# Fitting a nanobody to a Cellulomonas anti-sigma factor antagonist

A surface that mixes oily side chains with polar and charged ones poses a chemical problem: covering the former releases water favorably, while burying the latter is costly unless they find new partners. The largely helical site on this target, an anti-sigma factor antagonist from Cellulomonas, is such a surface.

Target sequence: MPDVGGVGHTHPMDGRRGSQGRLDVHAEGPVLRVVLVGAVDLVVRERDAPALWRALEAPAVRDVEVDASGVTFLDSMGLSVLVRLARDAAERGVALRMAAVSPRVADLLEQTGVGDWMATLADAR

Starting nanobody (VHH) sequence: QLQLVESGGGLVQAGGSMRLSCAASRNIDVFEVGWHRQAPGKQRELVAKILHKVIGYADSVKGRFTISRDNTKNTVYLQMNSLKVEDTAVYYCAATSLLTAEEYWGQGTQVTVSS

Predicted starting complex, target first:
Amino acid sequence: MPDVGGVGHTHPMDGRRGSQGRLDVHAEGPVLRVVLVGAVDLVVRERDAPALWRALEAPAVRDVEVDASGVTFLDSMGLSVLVRLARDAAERGVALRMAAVSPRVADLLEQTGVGDWMATLADAR
Amino acid sequence: QLQLVESGGGLVQAGGSMRLSCAASRNIDVFEVGWHRQAPGKQRELVAKILHKVIGYADSVKGRFTISRDNTKNTVYLQMNSLKVEDTAVYYCAATSLLTAEEYWGQGTQVTVSS
Repeated sequence: MPDVGGVGHTHPMDGRRGSQGRLDVHAEGPVLRVVLVGAVDLVVRERDAPALWRALEAPAVRDVEVDASGVTFLDSMGLSVLVRLARDAAERGVALRMAAVSPRVADLLEQTGVGDWMATLADAR
Repeated sequence: QLQLVESGGGLVQAGGSMRLSCAASRNIDVFEVGWHRQAPGKQRELVAKILHKVIGYADSVKGRFTISRDNTKNTVYLQMNSLKVEDTAVYYCAATSLLTAEEYWGQGTQVTVSS
């Protein structure tokens, strides 16, 4: 069962299952490569995403490439990382590309409507 | 700013049904919307939540309650069937923005299930 609660995980169940995911950010010149692995949820958003938000503010950044091929679980708070990333990149005129996605991520982007929403941001820019 | 207005509460006999509505003041495409309830003397608990086609339920209501949304009306519904006296509570609509993580709450609507 996906925990779409995205609710805070002091959950009695938090950290002890599925929360071994991570988000890594690699600056490669004008490209930020964002790698998502494992169970991406509120823990990942709180622990790892701040580095991404800071990296995106650098004036040299022109592109963000997201590799989510290693994602095995994604709930609403993990999904919110992509939602915010798309909004922030659009506001800064930074191109965003989902370079690779797991079947789970692809399915969730479709079912939640977030994929379509992200596409509208790129067009409106 | 998002405003949420609940409606549909009231008095119903045990075994009966009731539908709650939560009307949002604007588009909720990137909001996860849920229903919570708080019985007298108890903590508020999540009942159901929805983000487009992705839905979750508390164990206590699975099979009896159904959450749905109508994007053309910016409205989320909670259909409550096979109601029990222990379902008596104030029901609140809440929405969490996926963009900001901010939560918005309605004023609540009373549901009373009589035996």

All structures and outcomes here come from computation, and none is measured. Residues are numbered sequentially along each chain, without an antibody numbering scheme. Every edit is made in the binder, starting from the current lead, the best design up to that point.

## 1. Val30Leu

Val30, in the binder's CDR1 loop, rests against the target's Trp117. Does Val30Leu compromise predicted binding?

It doesn't; predicted binding is far stronger, and the variant becomes the current lead. Leu30 still meets Trp117, while the binder shifts and its His52 loses contact with target Gly113. Leucine's extra reach probably gives a better fit against the indole ring.

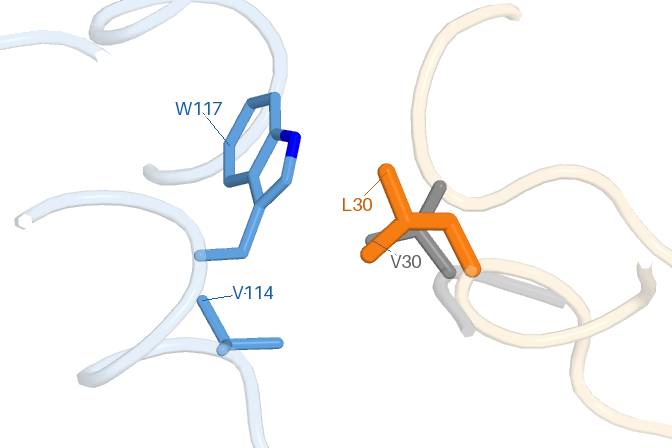
Val30Leu beside target Val114 and Trp117, with the old side chain gray, the new one orange and target residues blue. These views use one predicted model apiece and draw its polar contacts as dashes; the text goes by what most predictions agree on, which may be fewer bonds.

## 2. His52Gln

His52 in CDR2 lies against target Thr112. True or false: the His52Gln variant and the current lead are predicted to bind about equally?

True, so histidine stays. Glutamine touches the same threonine, which suggests that the imidazole ring offers nothing special here.

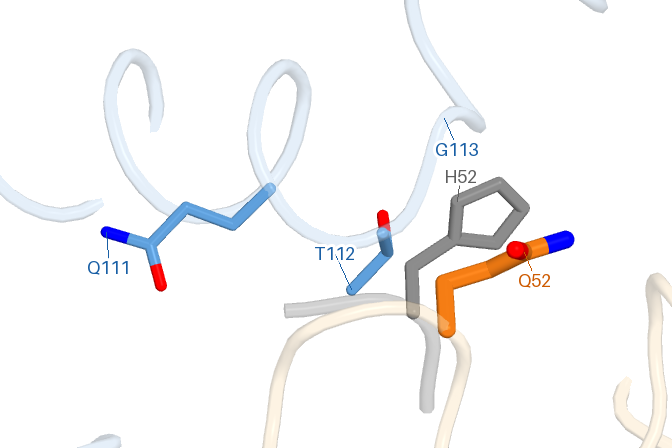
His52Gln with target Gln111, Thr112 and Gly113.

## 3. Thr96Leu

Thr96 in CDR3 contacts target Met77. Does Thr96Leu give better predicted affinity than the current lead has?

Yes, predicted affinity is better, and the edit is carried forward. The binder repositions, with Leu96 reaching target Ser76 as well as Met77. A larger, wholly nonpolar side chain is likely a better partner for methionine.

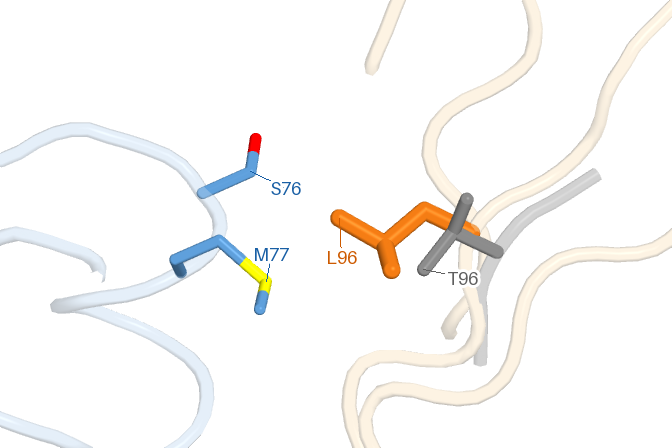
Thr96Leu with target Ser76 and Met77.

## 4. Leu99Asp

Leu99 in CDR3 sits among target Val83, Arg87 and Trp117. What does Leu99Asp do to modelled affinity?

It lowers it sharply, and leucine stays. In a shifted pose, Asp99 forms a salt bridge with Arg87 but leaves Val83 and Trp117, while binder Leu98 picks up target Leu79. The ion pair apparently cannot repay the cost of putting a short, charged side chain beside a nonpolar patch.

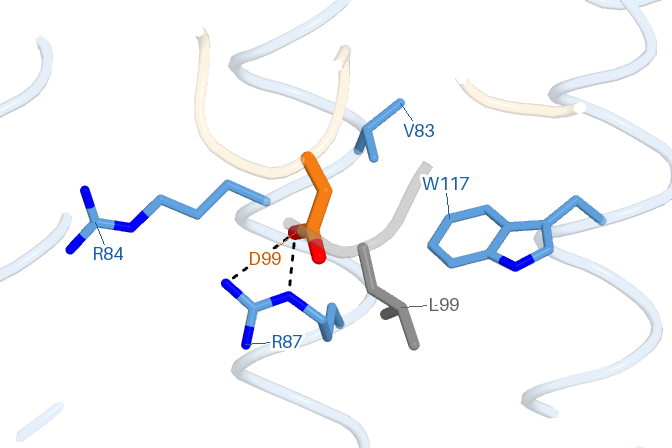
Leu99Asp with target Val83, Arg84, Arg87 and Trp117.

## 5. Leu98Thr

Leu98 in CDR3 leans on target Ser76 and Val83. Is Leu98Thr expected to compromise binding?

Yes, severely, so the edit is dropped. The variant cannot be placed reliably on the target, leaving its contacts unknown. Threonine may be too short and polar to cover this stretch of helix.

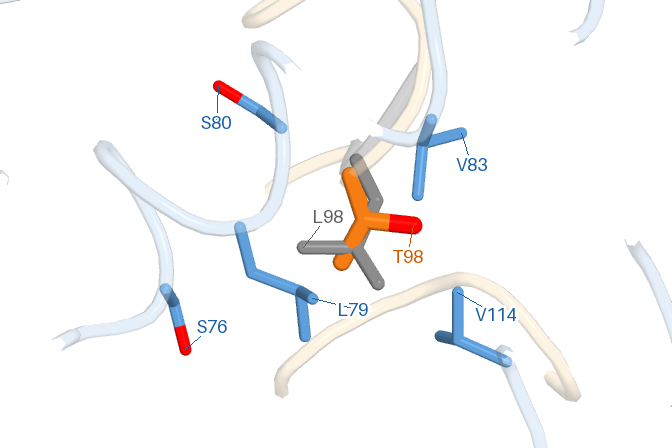
Leu98Thr laid onto the earlier design's pose, with target Ser76, Leu79, Ser80 and Val83.

## 6. Leu99Glu

Binder Leu99 still touches target Val83, Arg87 and Trp117. True or false: the Leu99Glu variant about matches the current lead in predicted binding?

True, and the current lead is unchanged. Glu99 loses Trp117 but keeps Val83, and its backbone hydrogen-bonds to Arg87. The binder moves, again bringing its Leu98 onto target Leu79. One methylene longer than aspartate, glutamate can plausibly preserve some nonpolar contact while holding its charge farther out.

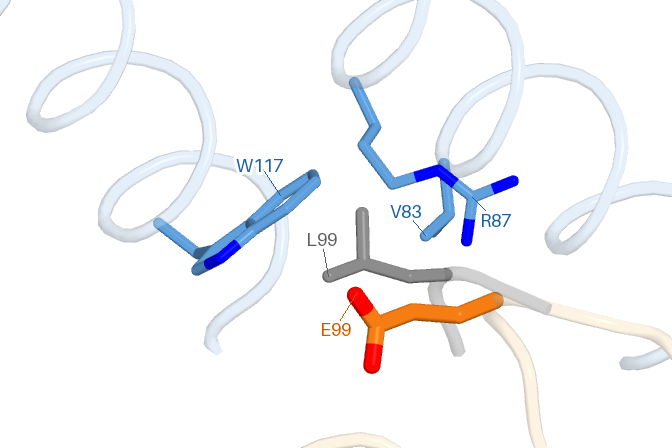
Leu99Glu with target Val83, Arg87 and Trp117.

## 7. Leu51Arg

Leu51 in CDR2 presses against target Thr112. Does Leu51Arg improve on the current lead's computed affinity?

No, computed affinity is far poorer, and leucine is retained. No dependable model of the complex emerges. A long, charged side chain may lack both room and solvation where leucine fits.

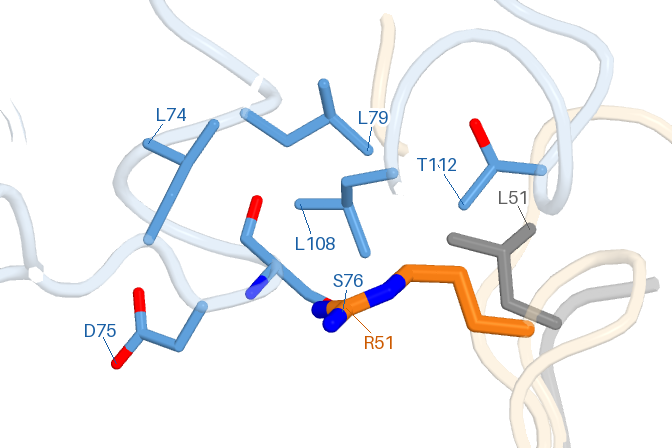
Leu51Arg laid onto the earlier design's pose, with target Asp75, Leu79, Leu108 and Thr112.

## 8. Leu30Asp

Binder Leu30 lies against target Trp117. How does Leu30Asp affect predicted affinity?

It lowers it greatly, so Leu30 remains. The variant's position is too uncertain to assign contacts, but a carboxylate would presumably pay heavily for shedding water beside the indole.

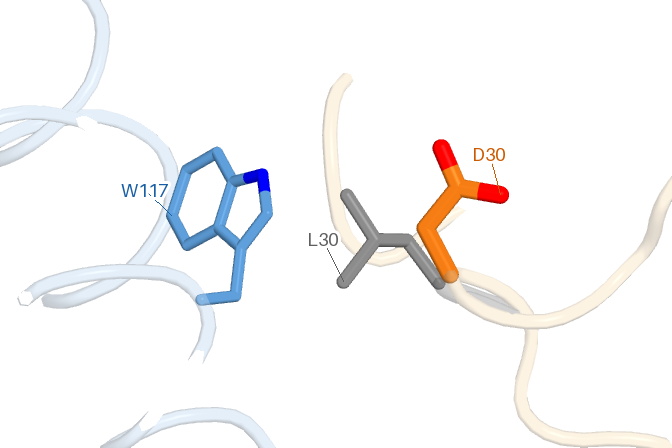
Leu30Asp laid onto the earlier design's pose, with target Trp117.

## 9. His52Gly

In the current lead, His52 touches target Thr112 and hydrogen-bonds to its backbone. Does His52Gly weaken modelled binding?

It doesn't; it strengthens it, and Gly52 joins Leu30 and Leu96 in the current lead. Glycine only grazes target Gln111 and Thr112, while binder Leu98 gains target Leu79. The local contacts don't explain the gain, though less bulk or a freer backbone may help the binder settle.

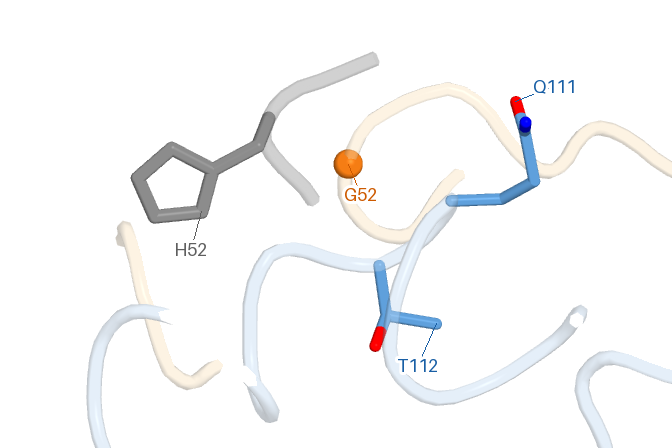
His52Gly with target Gln111 and Thr112.

## 10. Val54Leu

Val54 in CDR2 contacts target Gln111. Is it true that the Val54Leu variant and the current lead are predicted to bind about equally?

It is, and valine stays. The binder shifts and Leu54 rests on target Thr112 instead, seemingly trading one contact for another of similar worth.

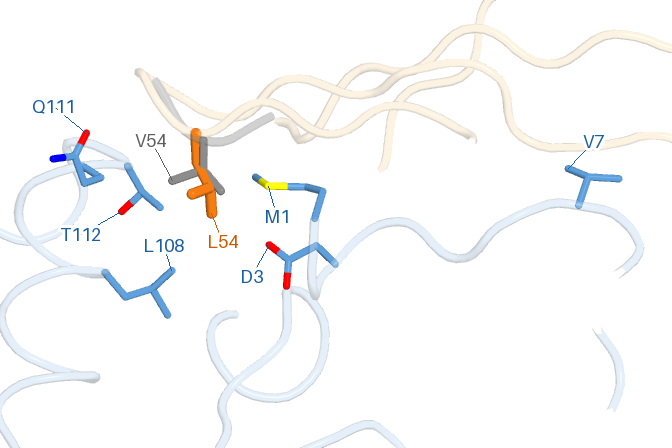
Val54Leu with target Leu108, Gln111 and Thr112.

## 11. Glu32Val

Glu32 in CDR1 lies against target Ser76 and hydrogen-bonds to it. Does Glu32Val give better expected affinity than the current lead has?

No, expected affinity is much poorer, and glutamate is kept. There is no trustworthy pose to inspect, but valine's side chain cannot accept a hydrogen bond, which is a likely cause.

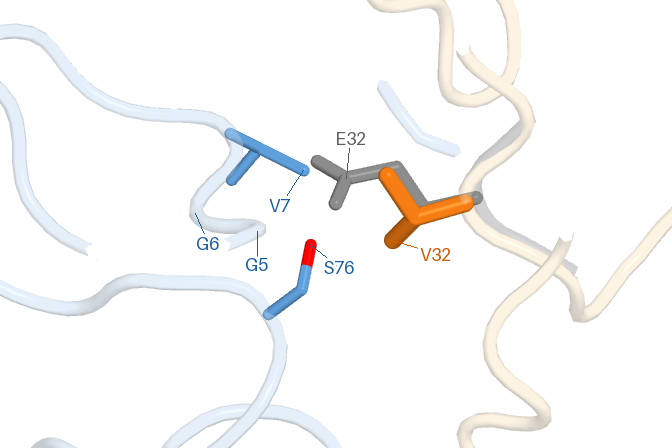
Glu32Val laid onto the earlier design's pose, with target Gly5, Gly6, Val7 and Ser76.

## 12. Leu96Lys

Binder Leu96 rests on target Met77. What does Leu96Lys do to computed affinity?

It lowers it, so leucine stays. Lys96 still reaches Met77, but binder Leu98, Leu99 and Ala101 lose contact with target Leu79, Trp117 and Met77, respectively. Lysine's hydrocarbon stem may stand in for leucine locally while its charge unsettles the rest of CDR3.

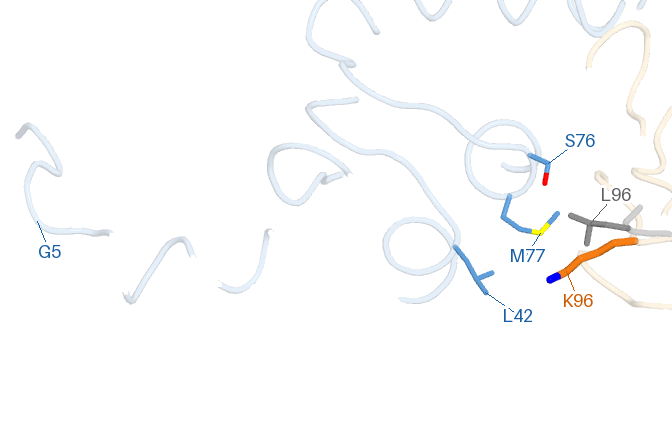
Leu96Lys with target Leu42, Ser76 and Met77.

## 13. Val54Asn

Binder Val54 still sits against target Gln111. Does Val54Asn compromise predicted binding?

No, predicted binding is intact, though no better, so the current lead stands. Asn54 merely brushes target Leu108, Gln111 and Thr112. With valine, leucine and asparagine faring alike, this side chain probably contributes little.

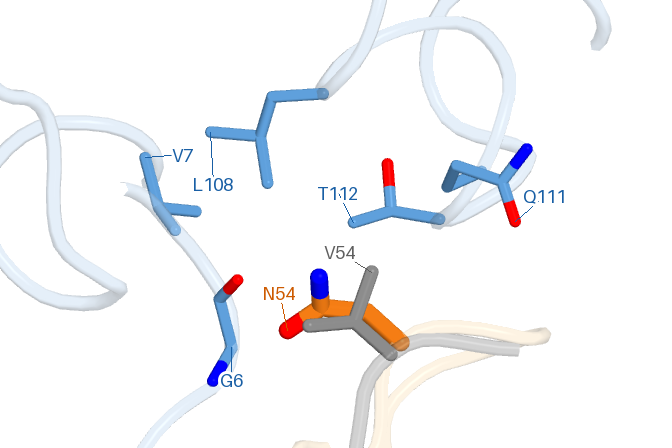
Val54Asn with target Leu108, Gln111 and Thr112.

## 14. Glu32Ala

Binder Glu32 touches and hydrogen-bonds to target Ser76. True or false: the Glu32Ala variant is modelled to bind about as well as the current lead?

False; its modelled binding is far worse, and it is set aside. Ala32 makes no consistent contact. The binder shifts, breaking the backbone hydrogen bond between its Lys53 and target Gln111 and parting its Leu96 and Leu98 from target Met77 and Ser76, respectively.

Binder Leu99 now reaches target Arg84, binder Ala101 meets target Ser76, and the backbone of binder Thr100 hydrogen-bonds to target Arg45, but these do not compensate. Together with the valine result, this suggests that glutamate's bond to Ser76 helps align the whole interface.

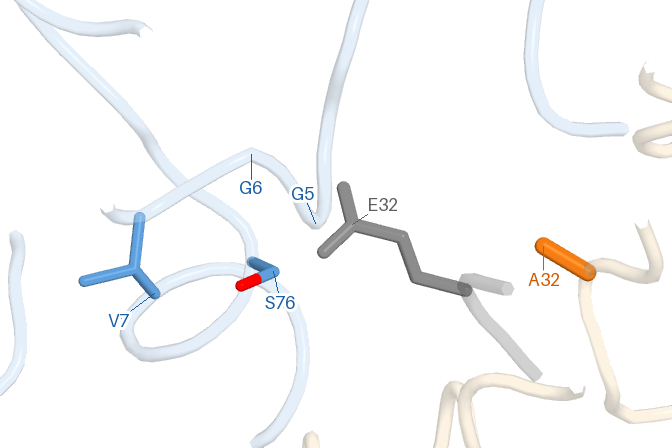
Glu32Ala with target Gly5, Gly6, Val7 and Ser76.

## 15. Leu51Trp

Binder Leu51 contacts target Thr112. Does Leu51Trp give better predicted affinity than the current lead has?

No, predicted affinity is far poorer, and Leu51 stays. Trp51 spreads across target Asp75, Ser76, Leu79, Leu108 and Thr112, but the binder is displaced and its Leu98 loses Leu79. Like arginine, tryptophan is probably too large, so its added contacts may reflect crowding.

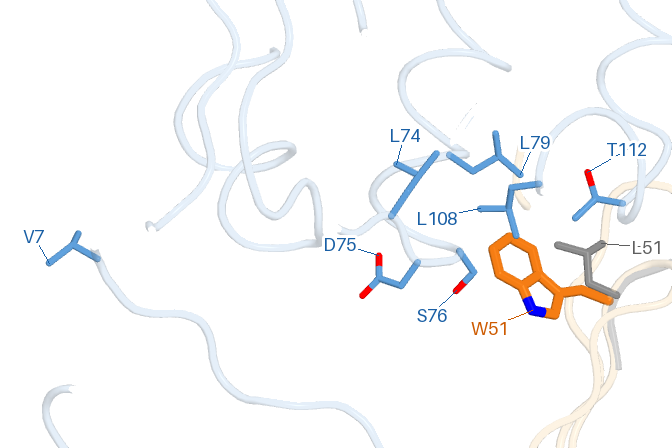
Leu51Trp with target Asp75, Ser76, Leu79, Leu108 and Thr112.

## 16. Lys49Ser

Lys49 in CDR2 makes only glancing contact with target Gly5. What does Lys49Ser do to expected affinity?

It lowers it steeply, and lysine is kept. Ser49 hydrogen-bonds to target Ser76 through both side chain and backbone, while the binder moves and its Ala101 leaves target Met77. The contacts don't readily explain so large a loss, though the new bonds may come with a poorer overall fit.

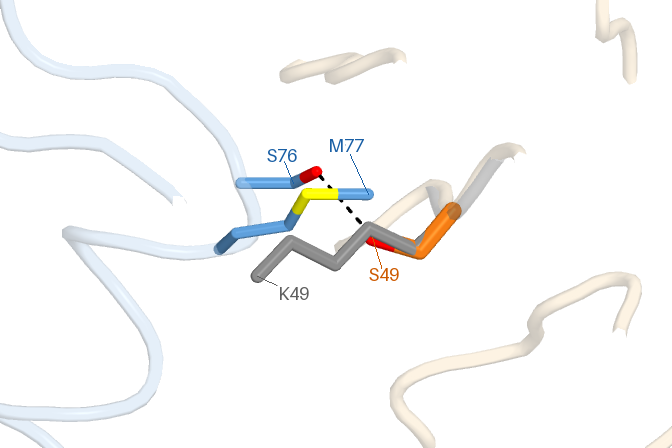
Lys49Ser with target Ser76 and Met77, the old binder laid onto the new pose.

## 17. Leu30Phe

Binder Leu30 rests against target Trp117. Does Leu30Phe compromise computed binding?

Yes, badly, so leucine stays. Phe30 keeps Trp117 and adds target Val114, so lost contact is not the explanation. Since smaller valine and charged aspartate also trail far behind leucine, the site appears to select for shape and size as well as nonpolar character.

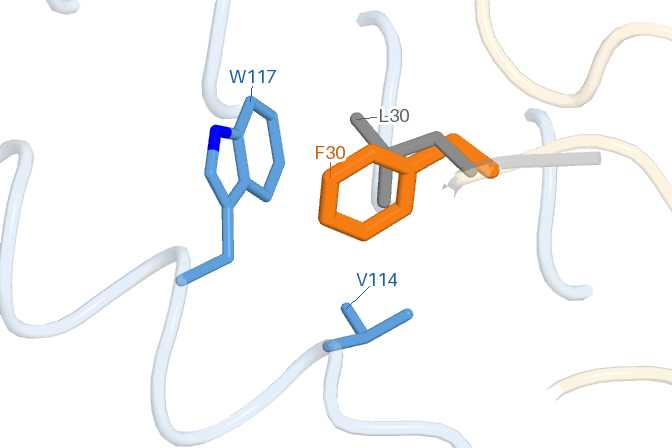
Leu30Phe with target Val114 and Trp117.

## What this target wants from a binder

The best design overall carries Val30Leu, His52Gly and Thr96Leu. Its interface is modelled with confidence, and it is predicted to bind far better than the starting nanobody.

Final sequence: QLQLVESGGGLVQAGGSMRLSCAASRNIDLFEVGWHRQAPGKQRELVAKILGKVIGYADSVKGRFTISRDNTKNTVYLQMNSLKVEDTAVYYCAALSLLTAEEYWGQGTQVTVSS

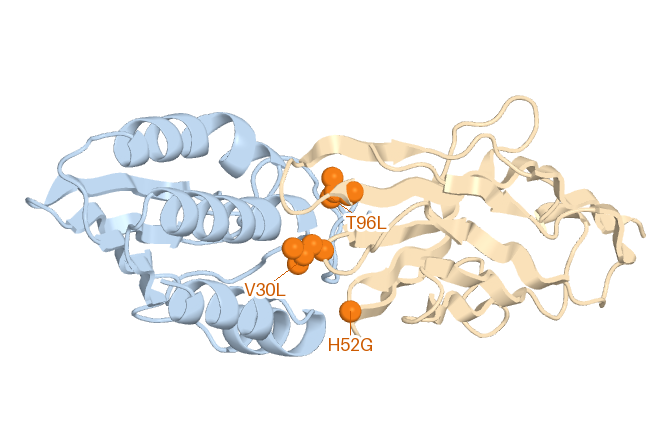
The final complex, with the target pale blue, the binder pale orange and the Val30Leu, His52Gly and Thr96Leu positions as orange spheres.

The predictions favor leucine-sized nonpolar side chains against the target's helices. Binder Leu30 meets target Trp117, and binder Leu51 meets target Thr112. In CDR3, Leu96 covers target Met77, Leu98 spans target Ser76, Leu79, Ser80 and Val83, and Leu99 lies among target Val83, Arg87 and Trp117. Binder Ala101, which no trial varies, touches target Arg45 and Met77.

Among the binder's polar residues, the predictions favor keeping Glu32, hydrogen-bonded to target Ser76, and Lys49, despite its scant contact. A backbone hydrogen bond also links binder Lys53 to target Gln111. Binder position 52 does best with glycine among the residues tried, while position 54 is tolerant.

They disfavor charge at binder positions 30 and 96, bulky replacements at 30 and 51, threonine at 98, and small nonpolar residues at 32. Position 99 accepts glutamate but not aspartate. Across this site, an added salt bridge, hydrogen bond or aromatic contact does not by itself improve predicted binding; the fit of the whole interface appears to matter more.